# Varying an antibody against a Yx(FWY)xxD-motif lipoprotein

The target is a lipoprotein with a Yx(FWY)xxD motif, from Pseudomonadota. The binder is an antibody Fv, made of VH and VL chains.

Target sequence: MRKLTLATVLSMLISAPLFAAPAMTGDSTKGEILTDAQGMSLYTFDKDSNGLSACYDACAQNWPPLLAEAGAEADGDFAISERSDGGLQWTYKGAPLYGFVKDQQAGDITGDGVKDVWHLARP

Starting design: VH: EVQLVQSGAEVKKPGSSVKVSCKASGGTLSLSDISWVRQAPGQGLEWMGVIILVHGTINYAQKFQGRVTITADESTSTAYMELSSLRSEDTAVYYCARSDLIKERFVSWGQGTLVTVSS VL: NFMLTQPHSVSESPGKTVTISCTRSSGDIRWFYVQWYQQRPGSAPTTVIYETRKRPSGVPDRFSGSIDSSSNSASLTISGLKTEDEADYYCQSVGGSNRKRVFGGGTKLTVL

The predicted pose of the binder on its target:
């Protein structure tokens, strides 16, 4: 029965990011966390409110928002928030998601606890 | 659904001011942004400015900076646009347009207000 | 600071499909919503597409929005054209630190 399957096929046509959740679950030395598609850790910011980012300018340079493609749809606990500059950002359970520029490779979690307002995003 | 009802047409002399109102019915202005857009006869849409109520932010297009004032009264669900030092080239239809920043982001348009500036 | 560029006019026969483009001059269009407005003569604009791909209630599914990242453009596609679709169409997006709203120059659609 090996073949059909492959159907080969079609499954390959759907691997585009538009079909995938914007974040994945990954393991860290501090437990299970959310990561981007490259395995880089994602963070939340305590000063965000109502699903809206408060992180712009120098903040956003250090903590880049997890950008959403226009036309992507909400999926489960993930939704899209429009930033005040018009840019689209993924949220998880109402919290906007960010990377951290000092994380250099997948598995780095150097942003956790920064200024007591940055935290690893957790599933 | 939220409907936007604007004040009636006005005829103004050069150098005067006009204040156009935009009332939301069937909803509230909170958690909205309200843009003002004008269209001169035979021309396209020109953005004038926005009030973003959730942040309390007001931004004006550079062309209108210093002549336009956008305000809102949340208790009456009404936004206002005032344009001062009117000139004949300010003759246009003025629209308000609302989007909900959190629930549903499609834009609703008011019916338009014709402002004619003539001597 | 950016501009949205639309063709001046497009035309097509009833029953056919037309596509109206909207090219963004700077900033990657993938990361910003695009709205599309229809304006018939003497009327206020109405929204036919918001959030790049979504239709408001009451807008027929023959209206659709899409993005082409290689040309940095959005498109409004109208299939099964009807004479009632004859109107001006504007794209709109947001950008810049002041949350500037930008409109395209508008496209006159003629249904012949």
């Amino acid at each position: 029965m090996r073949k059909l399957t492959l159907a080969t096929v079609l499954s390959m046509l759907i691997s585009a990011p538009l079909f995938a959740a914007p974040a994945m679950t990954g393991d860290s030395t501090k437990g299970e966390i959310l990561t981007d598609a490259q395995g880089m850790s994602l963070y939340t910011f305590d000063k965000d409110s109502n699903g809206l980012s408060a992180c712009y300018d120098a903040c956003a340079q250090n903590w880049p928002p997890l950008l959403a493609e226009a036309g992507a749809e909400a999926d489960g606990d993930f939704a899209i928030s429009e930033r005040s500059d018009g840019g689209l950002q993924w949220t998880y359970k109402g919290a906007p998601l960010y990377g951290f520029v000092k994380d250099q490779q997948a598995g780095d979690i150097t942003g956790d606890g920064v200024k007591d307002v940055w935290h690893l995003a957790r599933p | 659904e939220v409907q936007l009802v604007q004040s009636g047409a006005e005829v103004k002399k050069p150098g005067s001011s006009v204040k156009v109102s935009c009332k939301a019915s069937g909803g509230t202005l909170s958690l909205s942004d309200i843009s003002w857009v004008r269209q001169a006869p035979g021309q396209g849409l020109e953005w004038m400015g926005v009030i973003i109520l959730v942040h309390g932010t007001i931004n004006y297009a550079q062309k209108f900076q210093g002549r336009v004032t956008i305000t809102a009264d949340e208790s009456t669900s009404t936004a206002y646009m005032e344009l001062s030092s009117l000139r004949s080239e300010d003759t246009a239809v003025y629209y308000c347009a609302r989007s909900d920043l959190i629930k549903e982001r499609f834009v609703s348009w008011g019916q338009g207000t014709l402002v004619t500036v003539s001597s | 600071n950016f501009m949205l560029t639309q063709p001046h006019s497009v035309s097509e026969s009833p029953g056919k499909t037309v596509t109206i483009s909207c090219t963004r001059s700077s900033g990657d269009i993938r990361w910003f919503y695009v709205q599309w407005y229809q304006q018939r003569p003497g009327s206020a604009p109405t929204t036919v597409i918001y959030e790049t791909r979504k239709r408001p209630s009451g807008v027929p599914d023959r209206f659709s929005g899409s993005i082409d990242s290689s040309s940095n453009s959005a498109s409004l596609t109208i299939s099964g054209l009807k004479t009632e679709d004859e109107a001006d169409y504007y794209c709109q997006s947001v950008g810049g630190s002041n949350r500037k709203r930008v409109f395209g120059g508008g496209t006159k659609l003629t249904v012949l």

The site spans three stretches of the target: a loop around Leu52, a loop from Leu67 to Glu73, and two strands with their connecting turn, from Ile80 to Leu88. It mixes leucines, acidic side chains and small residues that leave the backbone accessible.

Numbering is sequential along each chain. Binder residues always carry VH or VL, and unprefixed residues belong to the target. All structures and outcomes here are a model's predictions, plausible but unverified by experiment.

## 1. VH Ser99Lys

VH Ser99, in CDR-H3, has no stable contact with the target. Lysine here is worth a look, because it improves predicted binding over the starting design.

It forms a salt bridge with Glu82, which VL Arg99 gives up. VH Ile102 also settles against Asn50, and VL Arg53 hydrogen-bonds to the Gly71 backbone. Reaching Glu82 from CDR-H3 may seat the antibody better. This design becomes the current lead.

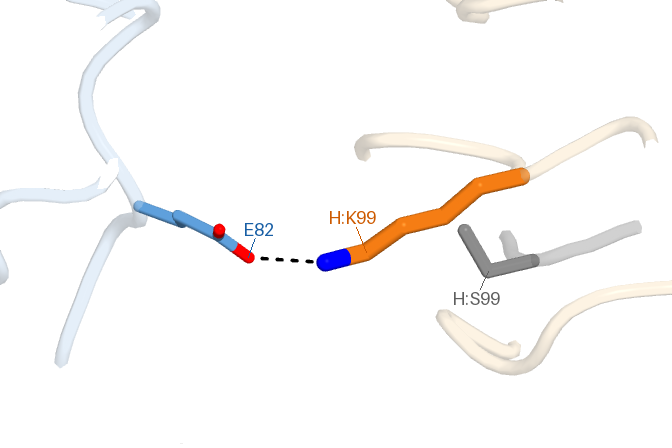
VH Ser99Lys beside target Glu82, with the old side chain gray, the new one orange and target residues blue. Throughout, dashed lines are the polar contacts of just the one model drawn; only those that persist from model to model count as bonds in the text.

## 2. VH Lys99Gly

Glycine removes the side chain that pairs with Glu82. Relative to the current lead, this does essentially nothing to predicted binding.

VH Gly99 makes no lasting contact, but VH Arg105 takes over the salt bridge, which probably compensates. The lead keeps its lysine.

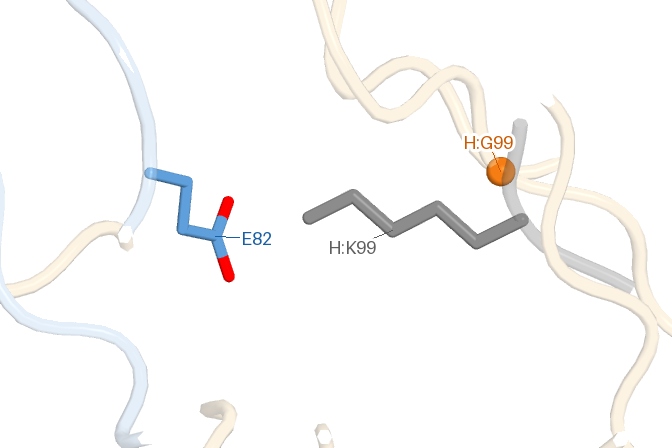
VH Lys99Gly beside target Glu82.

## 3. VH Leu101Val and VL Trp31His

VH Leu101 in CDR-H3 rests on Leu52, while VL Trp31 in CDR-L1 covers Leu67, Ala68 and Glu69. Carrying both mutations, the antibody is predicted to bind much like the current lead, which stays.

The valine loses Leu52. The histidine keeps Leu67 and hydrogen-bonds to the backbones of Ala68 and Leu88, perhaps offsetting the lost packing.

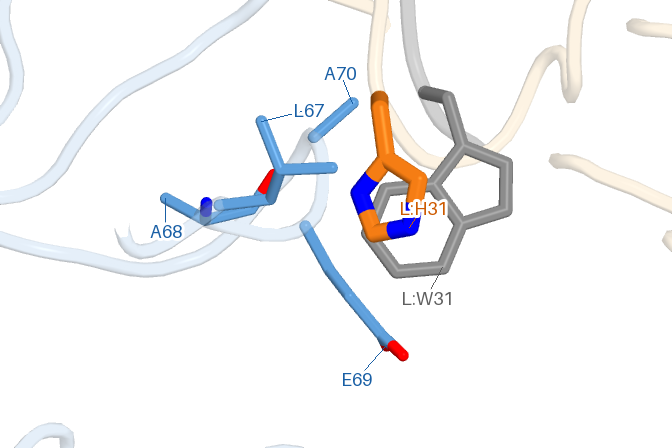
VL Trp31His with target Leu67 through Ala70.

## 4. VH Leu31Gln and VL Val94Lys

VH Leu31 in CDR-H1 grazes Asn50, and VL Val94 in CDR-L3 brushes Glu82 and Gly86. Computed against the current lead, binding is flat, so neither mutation is kept.

The glutamine stays peripheral. The lysine lies against Gly86 and pairs with Glu82, which may gain little from another positive partner.

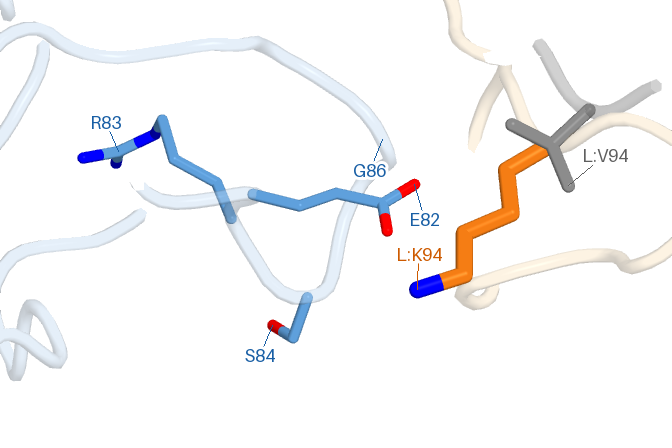
VL Val94Lys with target Glu82, Arg83, Ser84 and Gly86.

## 5. VH Val54Ile

VH Val54, in CDR-H2, sits against Leu52. Adding a carbon leaves predicted binding about where it is, and the lead stands.

Isoleucine meets the same leucine, apparently exchanging one adequate hydrophobic contact for another. Elsewhere, VL Tyr33 gains contact with Glu82 without evident benefit.

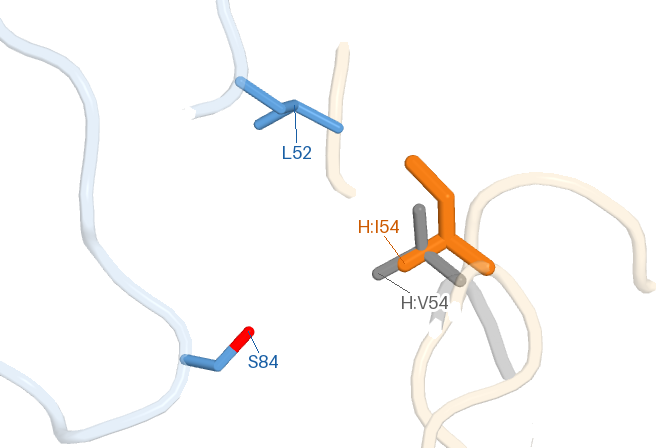
VH Val54Ile with target Leu52 and Ser84.

## 6. VL Tyr33Leu and VL Val94Gln

VL Tyr33 in CDR-L1 lies against Ala70 and Leu88, while VL Val94 skims Glu82 and Gly86. What this variant does to predicted binding is reduce it sharply, and it is set aside.

No reliable bound arrangement emerges, so new contacts cannot be described. Losing the aromatic ring is a plausible cause, though the glutamine may contribute.

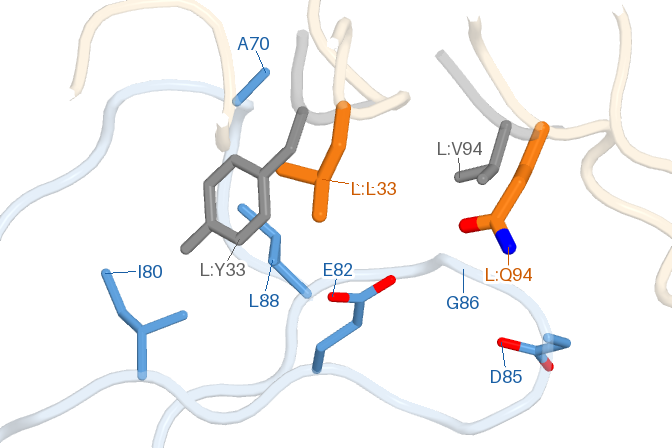
VL Tyr33Leu and VL Val94Gln with target residues including Ala70, Glu82, Gly86 and Leu88.

## 7. VH His55Ser and VL Ile29Leu

VH His55 in CDR-H2 lightly touches Ser53, Tyr56 and Ser84, and VL Ile29 in CDR-L1 just reaches Ala70. With both mutations, modelled binding is about unchanged, so the lead remains.

The serine has no steady partner and the leucine still only grazes Ala70. Neither original side chain seems to contribute much directly.

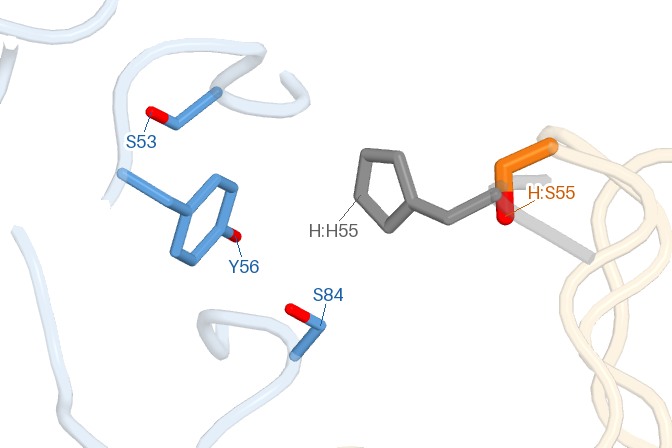
VH His55Ser with target Ser53, Tyr56 and Ser84.

## 8. VH Val54Asn and VL Tyr33Arg

VH Val54 contacts Leu52, and VL Tyr33 contacts Ala70 and Leu88. Against the current lead, the computed outcome is negative for binding, and both mutations are dropped.

The asparagine still meets Leu52. The arginine keeps Leu88 and pairs with Glu82 but loses Ala70, while VL Glu51 ends up near Glu82. That repulsion, a polar group against leucine, or lost hydrogen bonds to the target backbone could outweigh the new salt bridge.

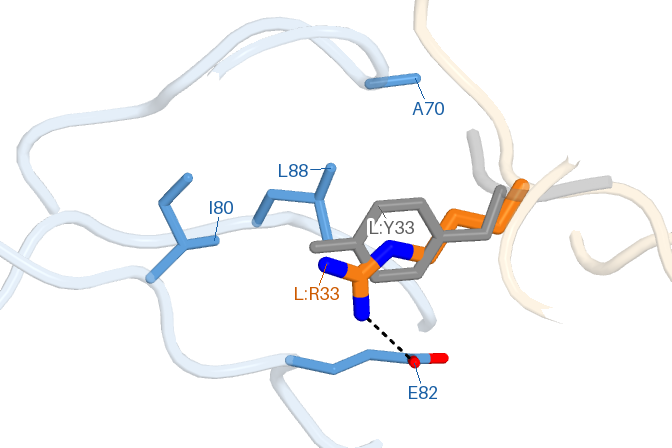
VL Tyr33Arg with target Ala70, Ile80, Glu82 and Leu88.

## 9. VH Val54Ile and VH Thr57Ile

In CDR-H2, VH Val54 rests on Leu52, while VH Thr57 has no consistent target contact. The pair is worth a look, because it improves predicted binding.

VH Ile54 keeps Leu52, VH Ile57 brushes Ser84, and VH His55 gains a hydrogen bond to the Ser53 backbone. Since VH Val54Ile alone is neutral in design 5, the gain probably requires VH Thr57Ile, perhaps through a shift of the loop. Both enter the current lead.

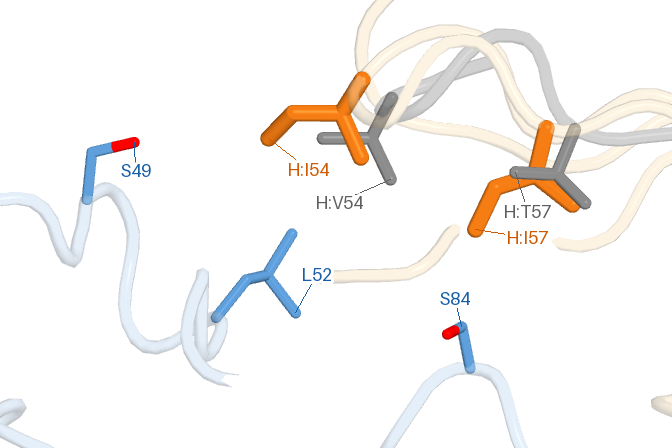
VH Val54Ile and VH Thr57Ile with target Ser49, Leu52 and Ser84.

## 10. VH His55Phe and VL Val94Ala

VH His55 now bonds to the Ser53 backbone and leans on Tyr56, and VL Val94 sits against Gly86. What this variant does to predicted binding is improve it greatly, making it the current lead.

The phenylalanine spreads over Leu52, Ser53 and Ala54. The alanine only skims Asp85 and Gly86, but VL Gly95 gains a backbone-to-backbone hydrogen bond with Asp85, and VL Arg99 bonds to Ser84. Better nonpolar packing and a closer CDR-L3 may both help; their shares cannot be separated.

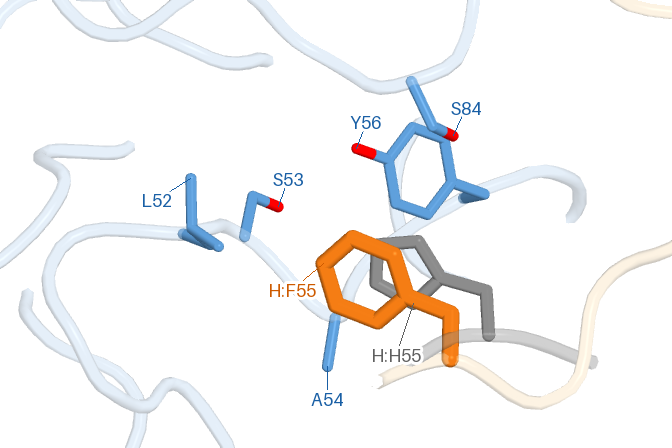
VH His55Phe with target Leu52, Ser53, Ala54, Tyr56 and Ser84.

## 11. VH Phe55Leu

VH Phe55 covers Leu52 through Ala54. Carrying leucine instead, the antibody is predicted to bind better and becomes the current lead.

The leucine only lightly touches Ser53, Ala54, Tyr56 and Ser84, and VH Ile54 loses its packing against Leu52. These contacts do not explain the gain.

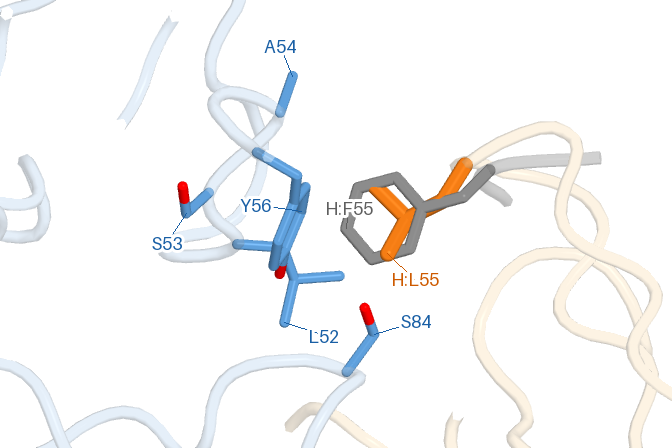
VH Phe55Leu with target Leu52, Ser53, Ala54, Tyr56 and Ser84.

## 12. VL Phe32Ser and VL Ala94Leu

VL Phe32 in CDR-L1 lies over Gly86 and Gly87, while VL Ala94 grazes Asp85 and Gly86. Computed binding falls far below the current lead, which stays.

The serine makes only glancing contacts. The leucine presses on Glu82 and Gly86, and the bond between VL Gly95 and Asp85 disappears. Glycines offer a flat surface for a ring, so losing it may be costly. Leucine may also displace CDR-L3, although the lysine tolerated in design 4 argues against size alone.

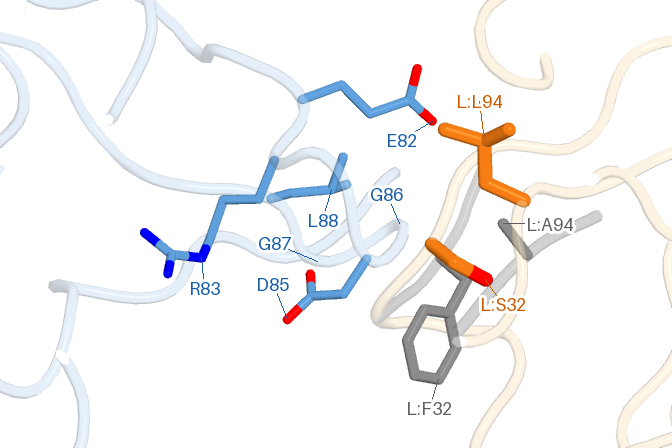
VL Phe32Ser and VL Ala94Leu with target residues including Glu82, Asp85, Gly86 and Gly87.

## 13. VL Arg53His and VL Gly95Arg

VL Arg53 in CDR-L2 bonds to the Gly71 backbone and pairs with Glu73; VL Gly95 in CDR-L3 bonds to the Asp85 backbone. These mutations deserve a look, because together they severely impair predicted binding. Neither is kept.

The histidine merely brushes Ala70 and Gly71, and the new arginine hardly reaches Asp85. VL Gly96 takes over the backbone bond, so the lost salt bridge may matter more, though replacing a flexible glycine could also strain the loop.

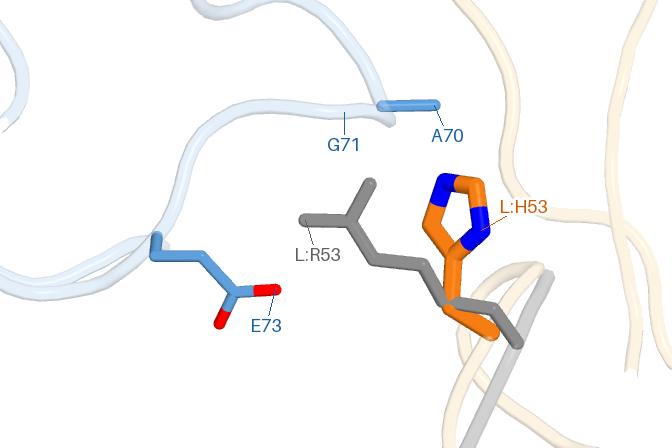
VL Arg53His with target Ala70, Gly71 and Glu73.

## 14. VL Phe32Arg and VL Arg99Tyr

VL Phe32 covers Gly86 and Gly87, while VL Arg99 in CDR-L3 bonds to Ser84 and lies along Ser84 and Asp85. This variant greatly reduces predicted binding and is discarded.

The arginine still covers both glycines, and the tyrosine meets Tyr56, Ser84 and Asp85. However, the hydrogen bonds from VL Arg99 to Ser84 and VL Gly95 to Asp85 are gone, suggesting that packing alone cannot replace them.

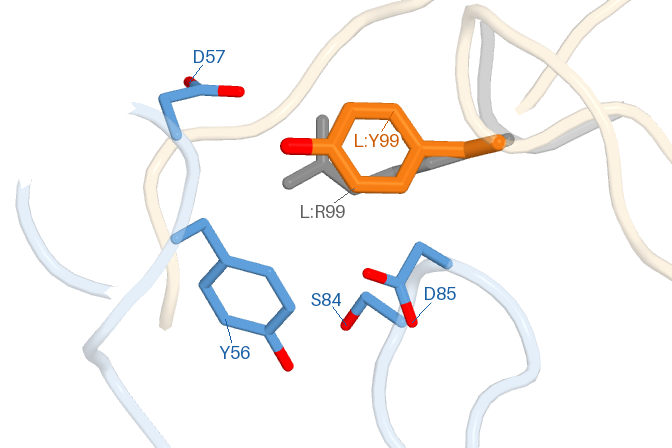
VL Arg99Tyr with target Tyr56, Asp57, Ser84 and Asp85.

## 15. VH Arg105Asn and VL Arg53Ser

VH Arg105 in CDR-H3 bonds to the Ile80 backbone, and VL Arg53 engages Gly71 and Glu73. Carrying both mutations, the antibody is expected to bind far worse, so the lead holds.

The shorter asparagine and serine only graze Glu82 and Gly71, respectively, and CDR-L3 loses contacts with Ser84 and Asp85. Removing long, positive side chains probably suits this acidic site poorly, though neither mutation is tested alone.

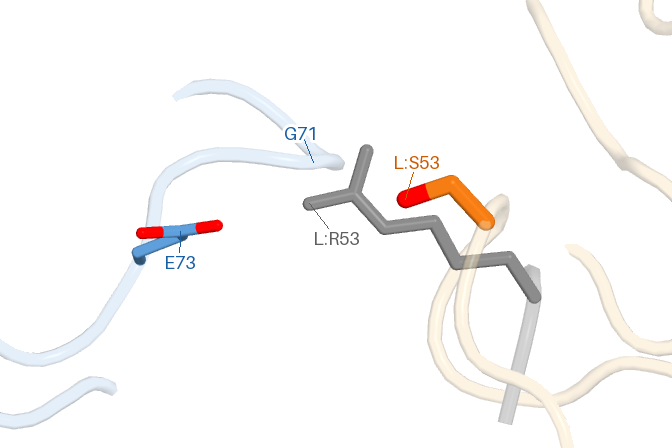
VL Arg53Ser with target Gly71 and Glu73.

## 16. VL Trp31Tyr

VL Trp31 spans Leu67, Ala68 and Glu69. Computed against the current lead, tyrosine weakens binding and is not kept.

It retains Ala68 and Glu69 and hydrogen-bonds to the latter, but loses Leu67. The histidine tolerated in design 3 keeps Leu67, suggesting that this contact matters more than ring size.

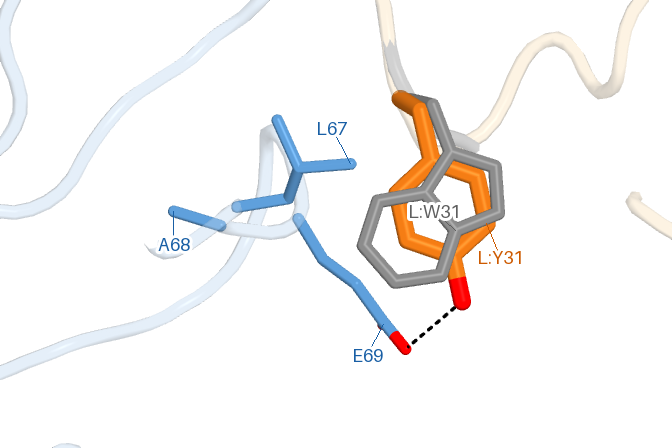
VL Trp31Tyr with target Leu67, Ala68 and Glu69.

## What the predictions favor

The best overall is design 11, predicted to bind far better than the start. It carries VH Val54Ile, VH His55Leu, VH Thr57Ile, VH Ser99Lys and VL Val94Ala.

Final design: VH: EVQLVQSGAEVKKPGSSVKVSCKASGGTLSLSDISWVRQAPGQGLEWMGVIILILGIINYAQKFQGRVTITADESTSTAYMELSSLRSEDTAVYYCARKDLIKERFVSWGQGTLVTVSS VL: NFMLTQPHSVSESPGKTVTISCTRSSGDIRWFYVQWYQQRPGSAPTTVIYETRKRPSGVPDRFSGSIDSSSNSASLTISGLKTEDEADYYCQSAGGSNRKRVFGGGTKLTVL

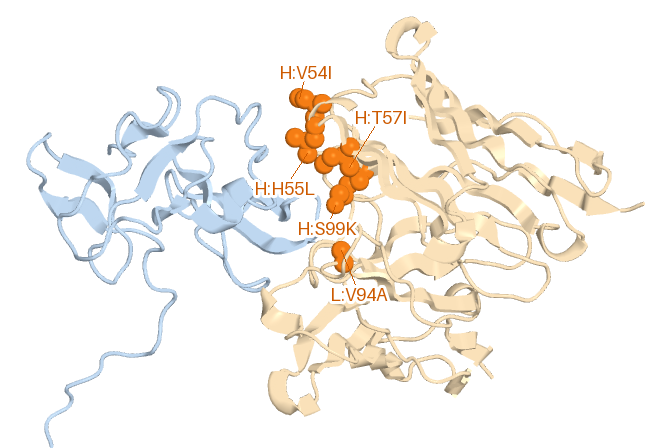
The final complex, with the target pale blue, the binder pale orange and side chains that differ from the start as orange spheres.

The predictions favor positive partners for the target's glutamates: VH Lys99 for Glu82, VL Arg53 for Glu73 and the unvaried VL Arg30 for Glu69. They also favor an aromatic CDR-L1, with VL Trp31 reaching Leu67, VL Phe32 over Gly86 and Gly87, and VL Tyr33 against Ala70 and Leu88.

Along Ile80 to Asp85, the preferred arrangement uses hydrogen bonds from VH Arg105, VL Gly95, VL Arg99 and VL Arg101, with a small VL Ala94 nearby. Around the Leu52 loop, it uses aliphatic side chains, including VH Leu55, VH Leu101 and VH Ile102.

The predictions discourage stripping the CDR-L1 rings, replacing the contacting arginines or disturbing CDR-L3 at Ser84 and Asp85, although most of that evidence comes from paired mutations. Adding another positive partner for Glu82 shows no predicted benefit.